Client: A tryptophan sits in the helical site on my target, a DUF309 domain-containing protein from Alicyclobacillaceae. How does my 63-residue minibinder meet it?

The target: MNLEGAFILPERVPSFSFIINIGELVKGVWKMNEVTKRFLRLFNDEQDFYECHEIFEEAWKRSQDPVEAQFYKALVQVATAQFKLKKGVLRGVRKLYEYAYPSLQSLPDKLQGVDLAKLRQDFQALVDGLPSEHYIGEDDYEKYGLRLLKIHKIT

The starting binder: QTNEDIAFALQLYLFLEPTAEELREKLKTKGPDVWANLGINAADADDDDEFLRALFAFIRERQ

The two are predicted to dock like this:
Amino acid sequence: MNLEGAFILPERVPSFSFIINIGELVKGVWKMNEVTKRFLRLFNDEQDFYECHEIFEEAWKRSQDPVEAQFYKALVQVATAQFKLKKGVLRGVRKLYEYAYPSLQSLPDKLQGVDLAKLRQDFQALVDGLPSEHYIGEDDYEKYGLRLLKIHKIT
Amino acid sequence: QTNEDIAFALQLYLFLEPTAEELREKLKTKGPDVWANLGINAADADDDDEFLRALFAFIRERQ
Repeated sequence: MNLEGAFILPERVPSFSFIINIGELVKGVWKMNEVTKRFLRLFNDEQDFYECHEIFEEAWKRSQDPVEAQFYKALVQVATAQFKLKKGVLRGVRKLYEYAYPSLQSLPDKLQGVDLAKLRQDFQALVDGLPSEHYIGEDDYEKYGLRLLKIHKIT
Repeated sequence: QTNEDIAFALQLYLFLEPTAEELREKLKTKGPDVWANLGINAADADDDDEFLRALFAFIRERQ
């Protein structure tokens, strides 16, 4: 009778401690902490990019995990870029993309339940579609066919 | 918290277009070494006036 199901793999997963370690790694990909849940609500639902900046700057300062800190740094730059887009400061959007790019590229495709691969693609598409002007009118971005980014959860 | 981290946070804060008073409060407790590491681009700063010019002048003096 097989009592342990499929997660015991004698040839490729030789020890019980390896199985426990995989469980911890999977939790890091899927488990979203409370400050990240709040960030997503502010970003996607409220479009309060100023408060997004405030909470993730604090989260970054307090983080003791380098990958987590880099996640906060990258996302705070994304939120700040959205703030500039709403203000019509397109050169700020381009600058923040340039600054965020190394972190976004180095982060895992999925972290804390966030689809970072999708976010990278969407931010690049936004920047690629910007008109050549450095500045447009505040809240005029929709007239140029631009949309604010959304952060997608993994399923 | 390293000087690079402080410079990053402050440079990012400038993109939020703070008032001169907000920026001055943010910078009030910072030492000269932090300013030297900022790399603040004046075109991106919502500047104002004397405080930003002093920050820029200070950075220039160290170079």

Consultant: That is target Trp60, covered by the binder's first helix, which also reaches a pocket around target Leu96 and Tyr99. All structures and effects here are computed, not measured.

Client: Start with F15I. Binder Phe15 fills that pocket, against target Thr80, Lys84, Gly92, Lys95, Leu96 and Tyr99.

Consultant: Predicted affinity is lower than at the start. No reliable pose emerges, but isoleucine probably cannot replace the ring's broad surface.

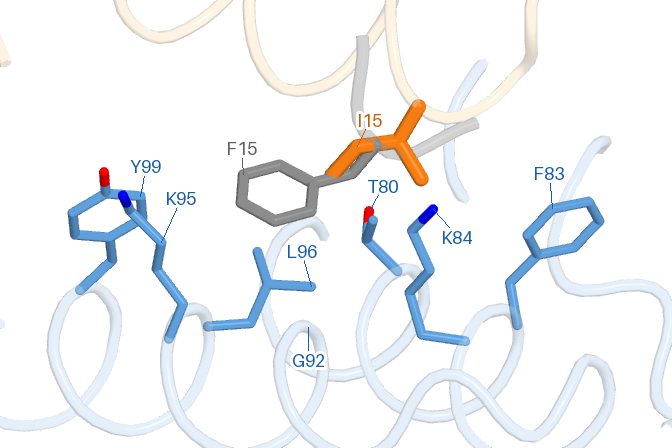
F15I is shown near target Leu96 and Tyr99, with the old side chain gray, the new one orange and target residues blue. Here and below, any dashes link polar atoms that lie close in one sampled model; some don't hold up in repeat predictions, and the text doesn't count them.

Client: And A9R with L12I? In helix 1, Ala9 touches target Trp60, and Leu12 touches target His53, Val76, Gln77 and Thr80.

Consultant: The pair is predicted to stabilize the complex greatly, making this variant the current lead. Arg9 keeps Trp60 and forms a salt bridge with target Glu57, which binder Tyr13 now hydrogen-bonds. Ile12 retains Val76 and Gln77. Charge pairing plausibly contributes, though the mutations arrive together.

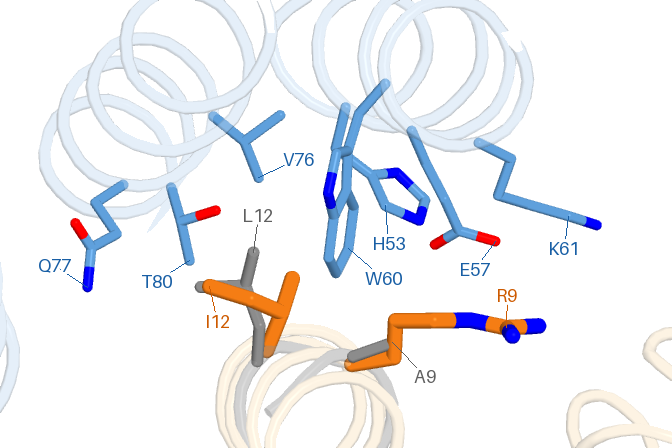
A9R and L12I appear with target Glu57, Trp60, Val76 and Gln77.

Client: What about Q1M? The binder's terminal Gln1 rests against target Trp60 and Lys61.

Consultant: It is expected to hurt badly. Met1 keeps only Lys61, and binder Asp33 loses its salt bridge to that lysine. A polar terminus may suit this edge better.

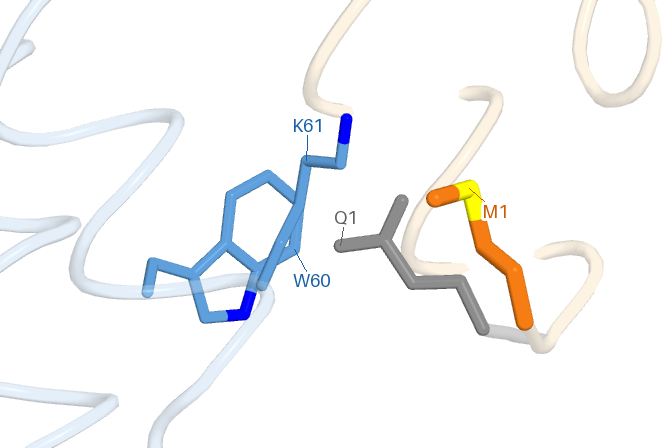
Q1M is drawn beside target Trp60 and Lys61.

Client: K26I? Lys26, in helix 2, hydrogen-bonds to target Tyr50 and His53 and pairs with target Glu54.

Consultant: Expect a much weaker binder, with no dependable pose. Isoleucine can make none of those polar bonds, which likely explains it.

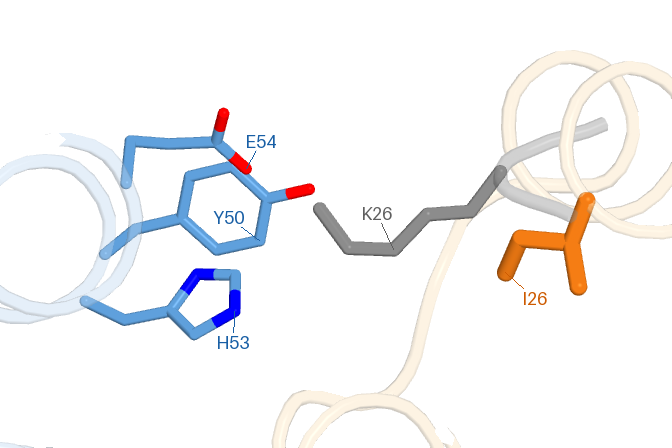
K26I is shown with target Tyr50, His53 and Glu54.

Client: G31K changes a loop glycine with no lasting target contact. What happens?

Consultant: Predicted affinity is much higher, and this becomes the current lead. Lys31 bridges to target Glu54 and Glu57, taking over from binder Lys30. Position 31 may present the charge to this acidic patch more favorably.

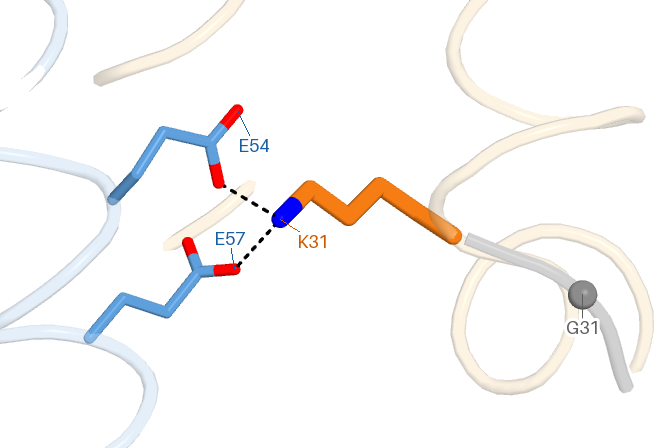
G31K faces target Glu54 and Glu57, with the old binder laid onto the new pose.

Client: How about Q11G with E50A? Gln11, in helix 1, grazes target Tyr99, while Glu50, in helix 4, has no steady target partner.

Consultant: Together they are predicted to be very damaging. The binder shifts toward target Leu3, Glu4 and Phe7, and its Lys26 loses target His53. Glycine may loosen the helix, but neither mutation is isolated.

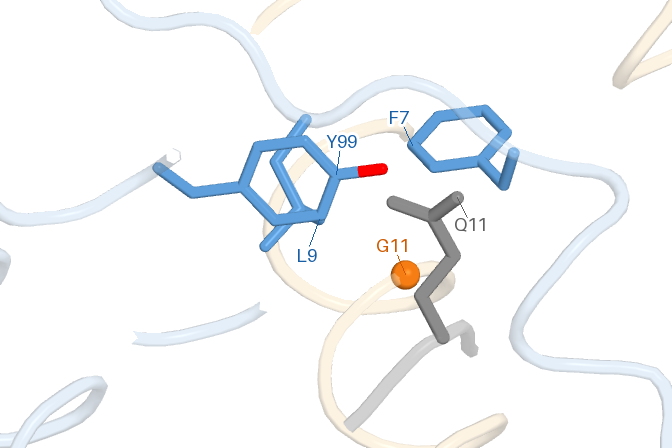
Q11G appears near target Phe7, Leu9 and Tyr99.

Client: D5F with Y13H, both in helix 1? Asp5 touches target Trp60 and pairs with target Lys73. Tyr13 lies against target His53 and Glu57.

Consultant: This variant is expected to bind more weakly than the current lead. In a shifted pose, Phe5 meets target Glu57, Trp60 and Lys61, while His13 hydrogen-bonds to His53 and leaves Glu57. The added packing apparently fails to repay the lost interactions.

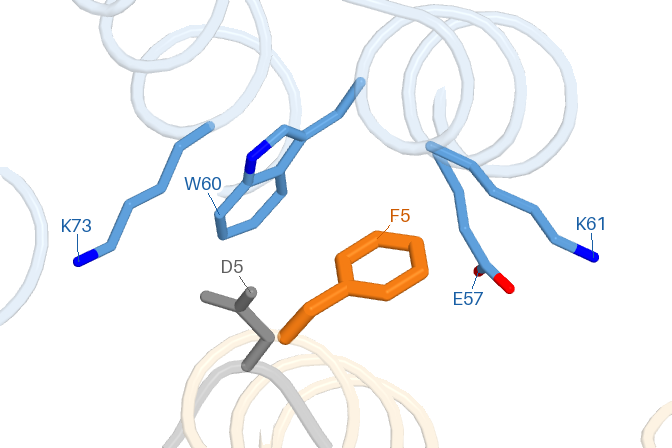
D5F is shown among target Glu57, Trp60, Lys61 and Lys73.

Client: Consider R9D with F15W. Arg9 pairs with target Glu57, and Phe15 occupies the pocket.

Consultant: They are predicted to destabilize the complex severely. Asp9 pairs with target Lys61 but brings negative charge beside Glu57. Trp15 reaches target Phe7 and loses target Gly92 and Lys95 as the pose moves. Repulsion and bulk could both matter.

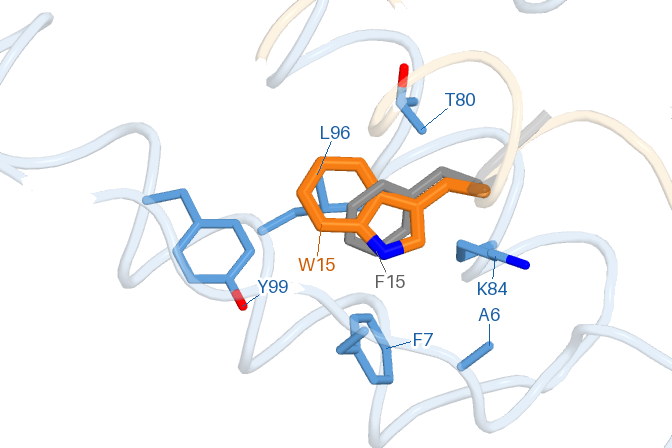
F15W is drawn with target Phe7, Leu96 and Tyr99, the old binder laid onto the new pose.

Client: K26Y with E50A? Lys26 bonds to target Tyr50, His53 and Glu54, whereas Glu50 is outside the interface.

Consultant: Predicted affinity is far lower, and the binder cannot be placed reliably. Losing lysine's flexible, charged tip is the likelier cause.

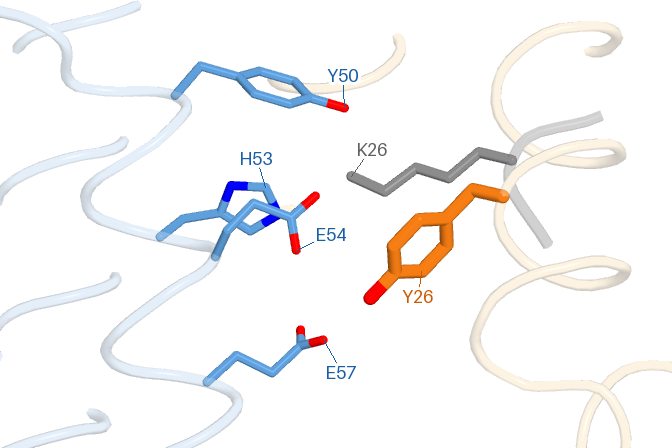
K26Y is shown near target Tyr50, His53 and Glu54, the variant laid onto the earlier pose.

Client: And K26Y with E17G? Glu17, in a loop, leans on target Tyr50 and hydrogen-bonds to it.

Consultant: That too is expected to hurt greatly, leaving no trustworthy pose. Two partners of Tyr50 change at once, so their shares are unclear.

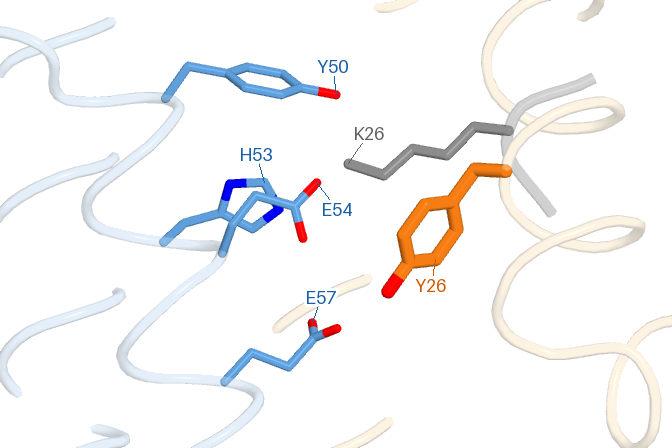
K26Y appears with target Tyr50, His53 and Glu54, again overlaid on the earlier pose.

Client: What of Y13R with K26H? Both original residues contact target His53, and Tyr13 also bonds to target Glu57.

Consultant: The prediction is a much weaker binder without a settled pose. Histidine is shorter than lysine and mostly neutral, which may matter, though Arg13 could also contribute.

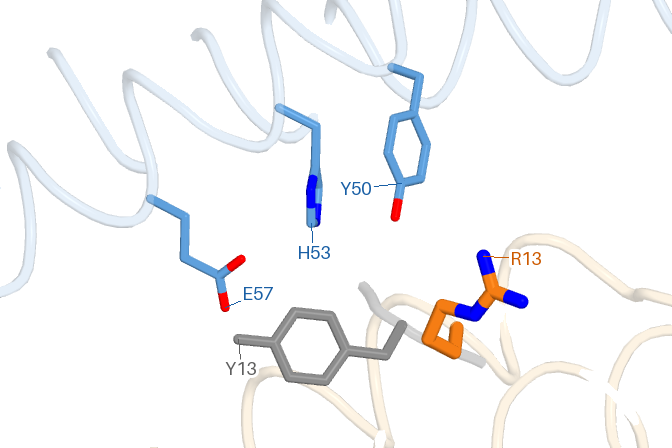
Y13R is drawn beside target Tyr50, His53 and Glu57.

Client: L55V with R62N? Both lie in helix 4, without steady target contacts.

Consultant: They are predicted to be advantageous and join the current lead. Neither new residue engages the target, and binder Asp33 loses its bridge to target Lys61, so contacts do not explain the gain.

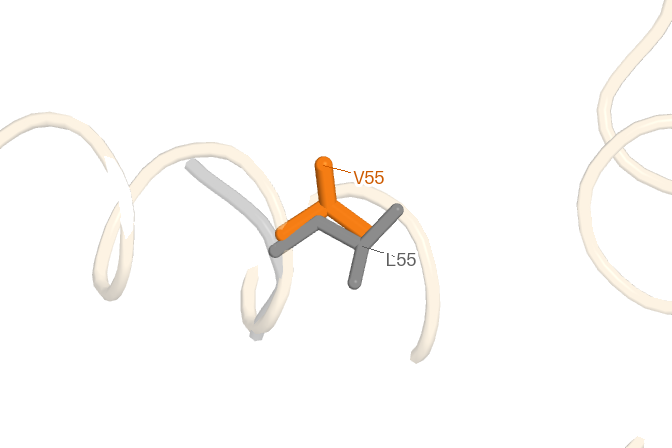
L55V is shown with no target residue close enough to draw.

Client: Y13W? Tyr13 sits against target His53 and hydrogen-bonds to target Glu57.

Consultant: It is predicted to be highly damaging. Trp13 touches Glu57 without the hydrogen bond and leaves His53. Binder Lys26 also loses His53, and binder Lys31 loses target Glu54. The larger ring probably disrupts this polar network.

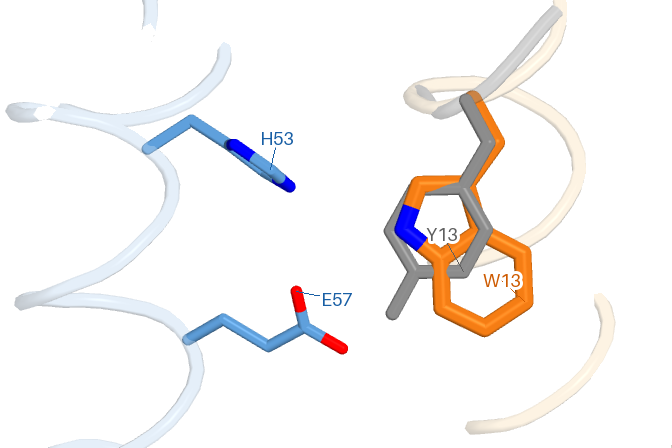
Y13W appears with target His53 and Glu57.

Client: D5G? Asp5 contacts target Trp60 and Lys73.

Consultant: It is predicted to be tolerated, with essentially no change, so the current lead keeps Asp5. Gly5 only brushes Trp60, suggesting the Lys73 salt bridge adds little.

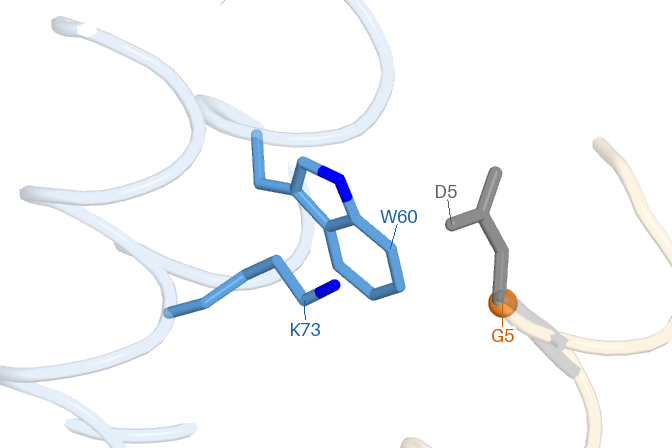
D5G is drawn near target Trp60 and Lys73.

Client: How do F8I and R9H fare? Phe8, in helix 1, lies against target Trp60, Lys73 and Gln77, and Arg9 against target Glu57 and Trp60.

Consultant: Predicted affinity is much lower. Ile8 loses Gln77, His9 replaces the Glu57 salt bridge with a hydrogen bond, and binder Phe15 loses target Thr80. Reduced packing and lost charge may both count.

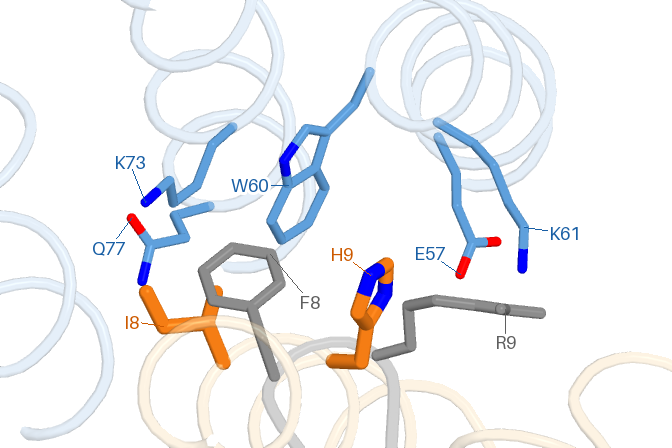
F8I and R9H are shown with target Glu57, Trp60, Lys73 and Gln77.

Client: A57S? Binder Ala57, in helix 4, has no regular target contact.

Consultant: Predicted affinity is about the same, and the mutation is not carried forward. Ser57 also stays off the interface, although binder Asp5 loses its bridge to target Lys73.

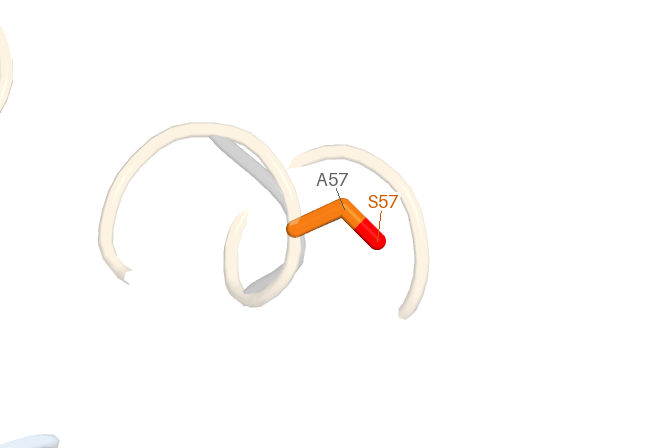
A57S appears with no target residue nearby, the old binder laid onto the new pose.

Client: F15Q with L16E? Phe15 fills the pocket, and neighboring Leu16 touches target Tyr50, His53, Thr80 and Phe83.

Consultant: This pair is predicted to destabilize the complex greatly, and no credible pose remains. Burying polar groups against these largely nonpolar surfaces is probably costly.

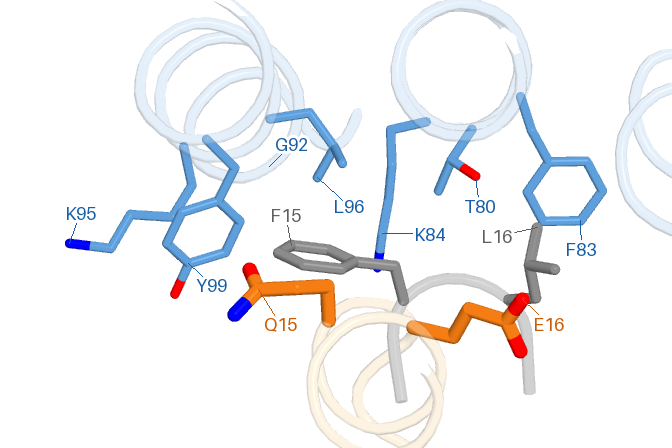
F15Q and L16E are drawn with target Thr80, Phe83, Leu96 and Tyr99.

Client: And F15K with K31N? That changes the pocket residue and the lysine pairing with target Glu54 and Glu57.

Consultant: The combination is expected to hurt. Lys15 keeps target Thr80, Lys84 and Leu96 but loses Gly92, Lys95 and Tyr99, while Asn31 merely skims Glu57. A less filled pocket and missing salt bridges are both plausible causes.

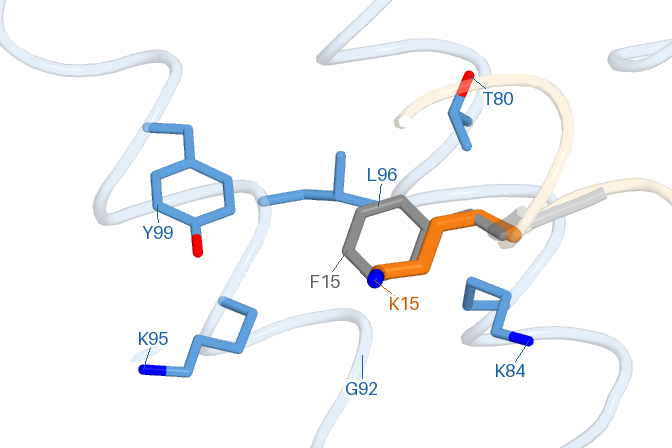
F15K is shown among target Thr80, Lys84, Leu96 and Tyr99.

Client: What about R9M? Arg9 rests on target Trp60 and pairs with target Glu57.

Consultant: A weaker binder is expected. Met9 touches both residues but cannot form the salt bridge, which suggests the charge itself is useful.

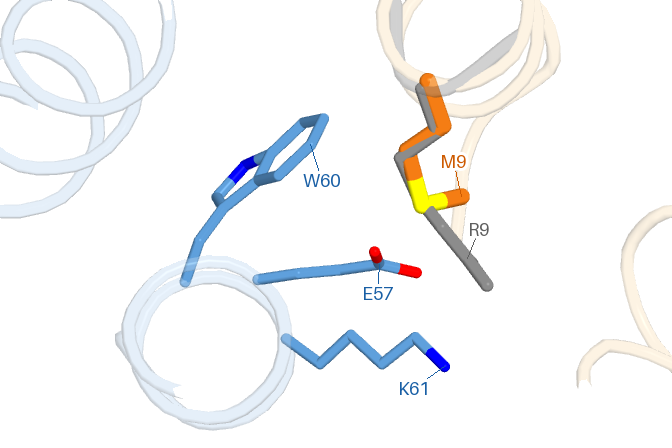
R9M appears with target Glu57, Trp60 and Lys61, the old binder laid onto the new pose.

Client: Which design is best overall?

Consultant: The one carrying A9R, L12I, G31K, L55V and R62N, whose predicted affinity is far higher than the starting binder's.

Its sequence: QTNEDIAFRLQIYLFLEPTAEELREKLKTKKPDVWANLGINAADADDDDEFLRAVFAFIRENQ

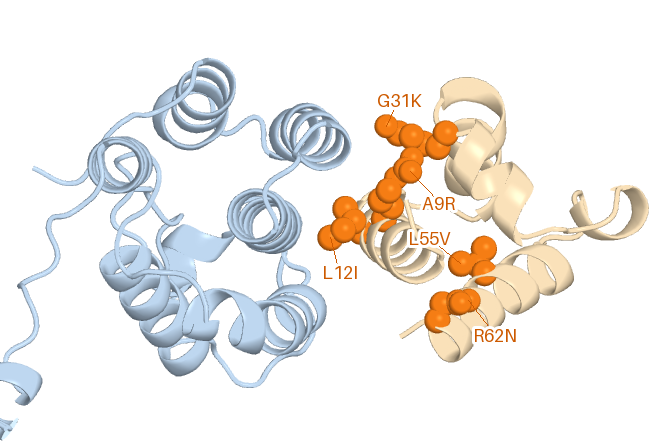
The whole complex shows the target in pale blue and the binder in pale orange, with side chains that differ from the start as orange spheres.

Client: So what does this target want?

Consultant: The predictions favor a nonpolar face on binder helix 1: Phe8 against target Trp60, Ile12 against target Val76, Phe15 in the pocket by target Leu96 and Tyr99, and Leu16 against target Phe83. Beside it, they favor positive binder residues, Arg9 and Lys31, at the target's Glu54 and Glu57 patch. They also favor hydrogen bonds from binder Tyr13 to target Glu57 and from binder Lys26 to target Tyr50 and His53.

Binder positions 5 and 57 appear to accept small residues. The predictions argue against replacing the binder's Phe15 or Lys26, enlarging its Tyr13, removing the positive charge at position 9, or putting methionine at position 1.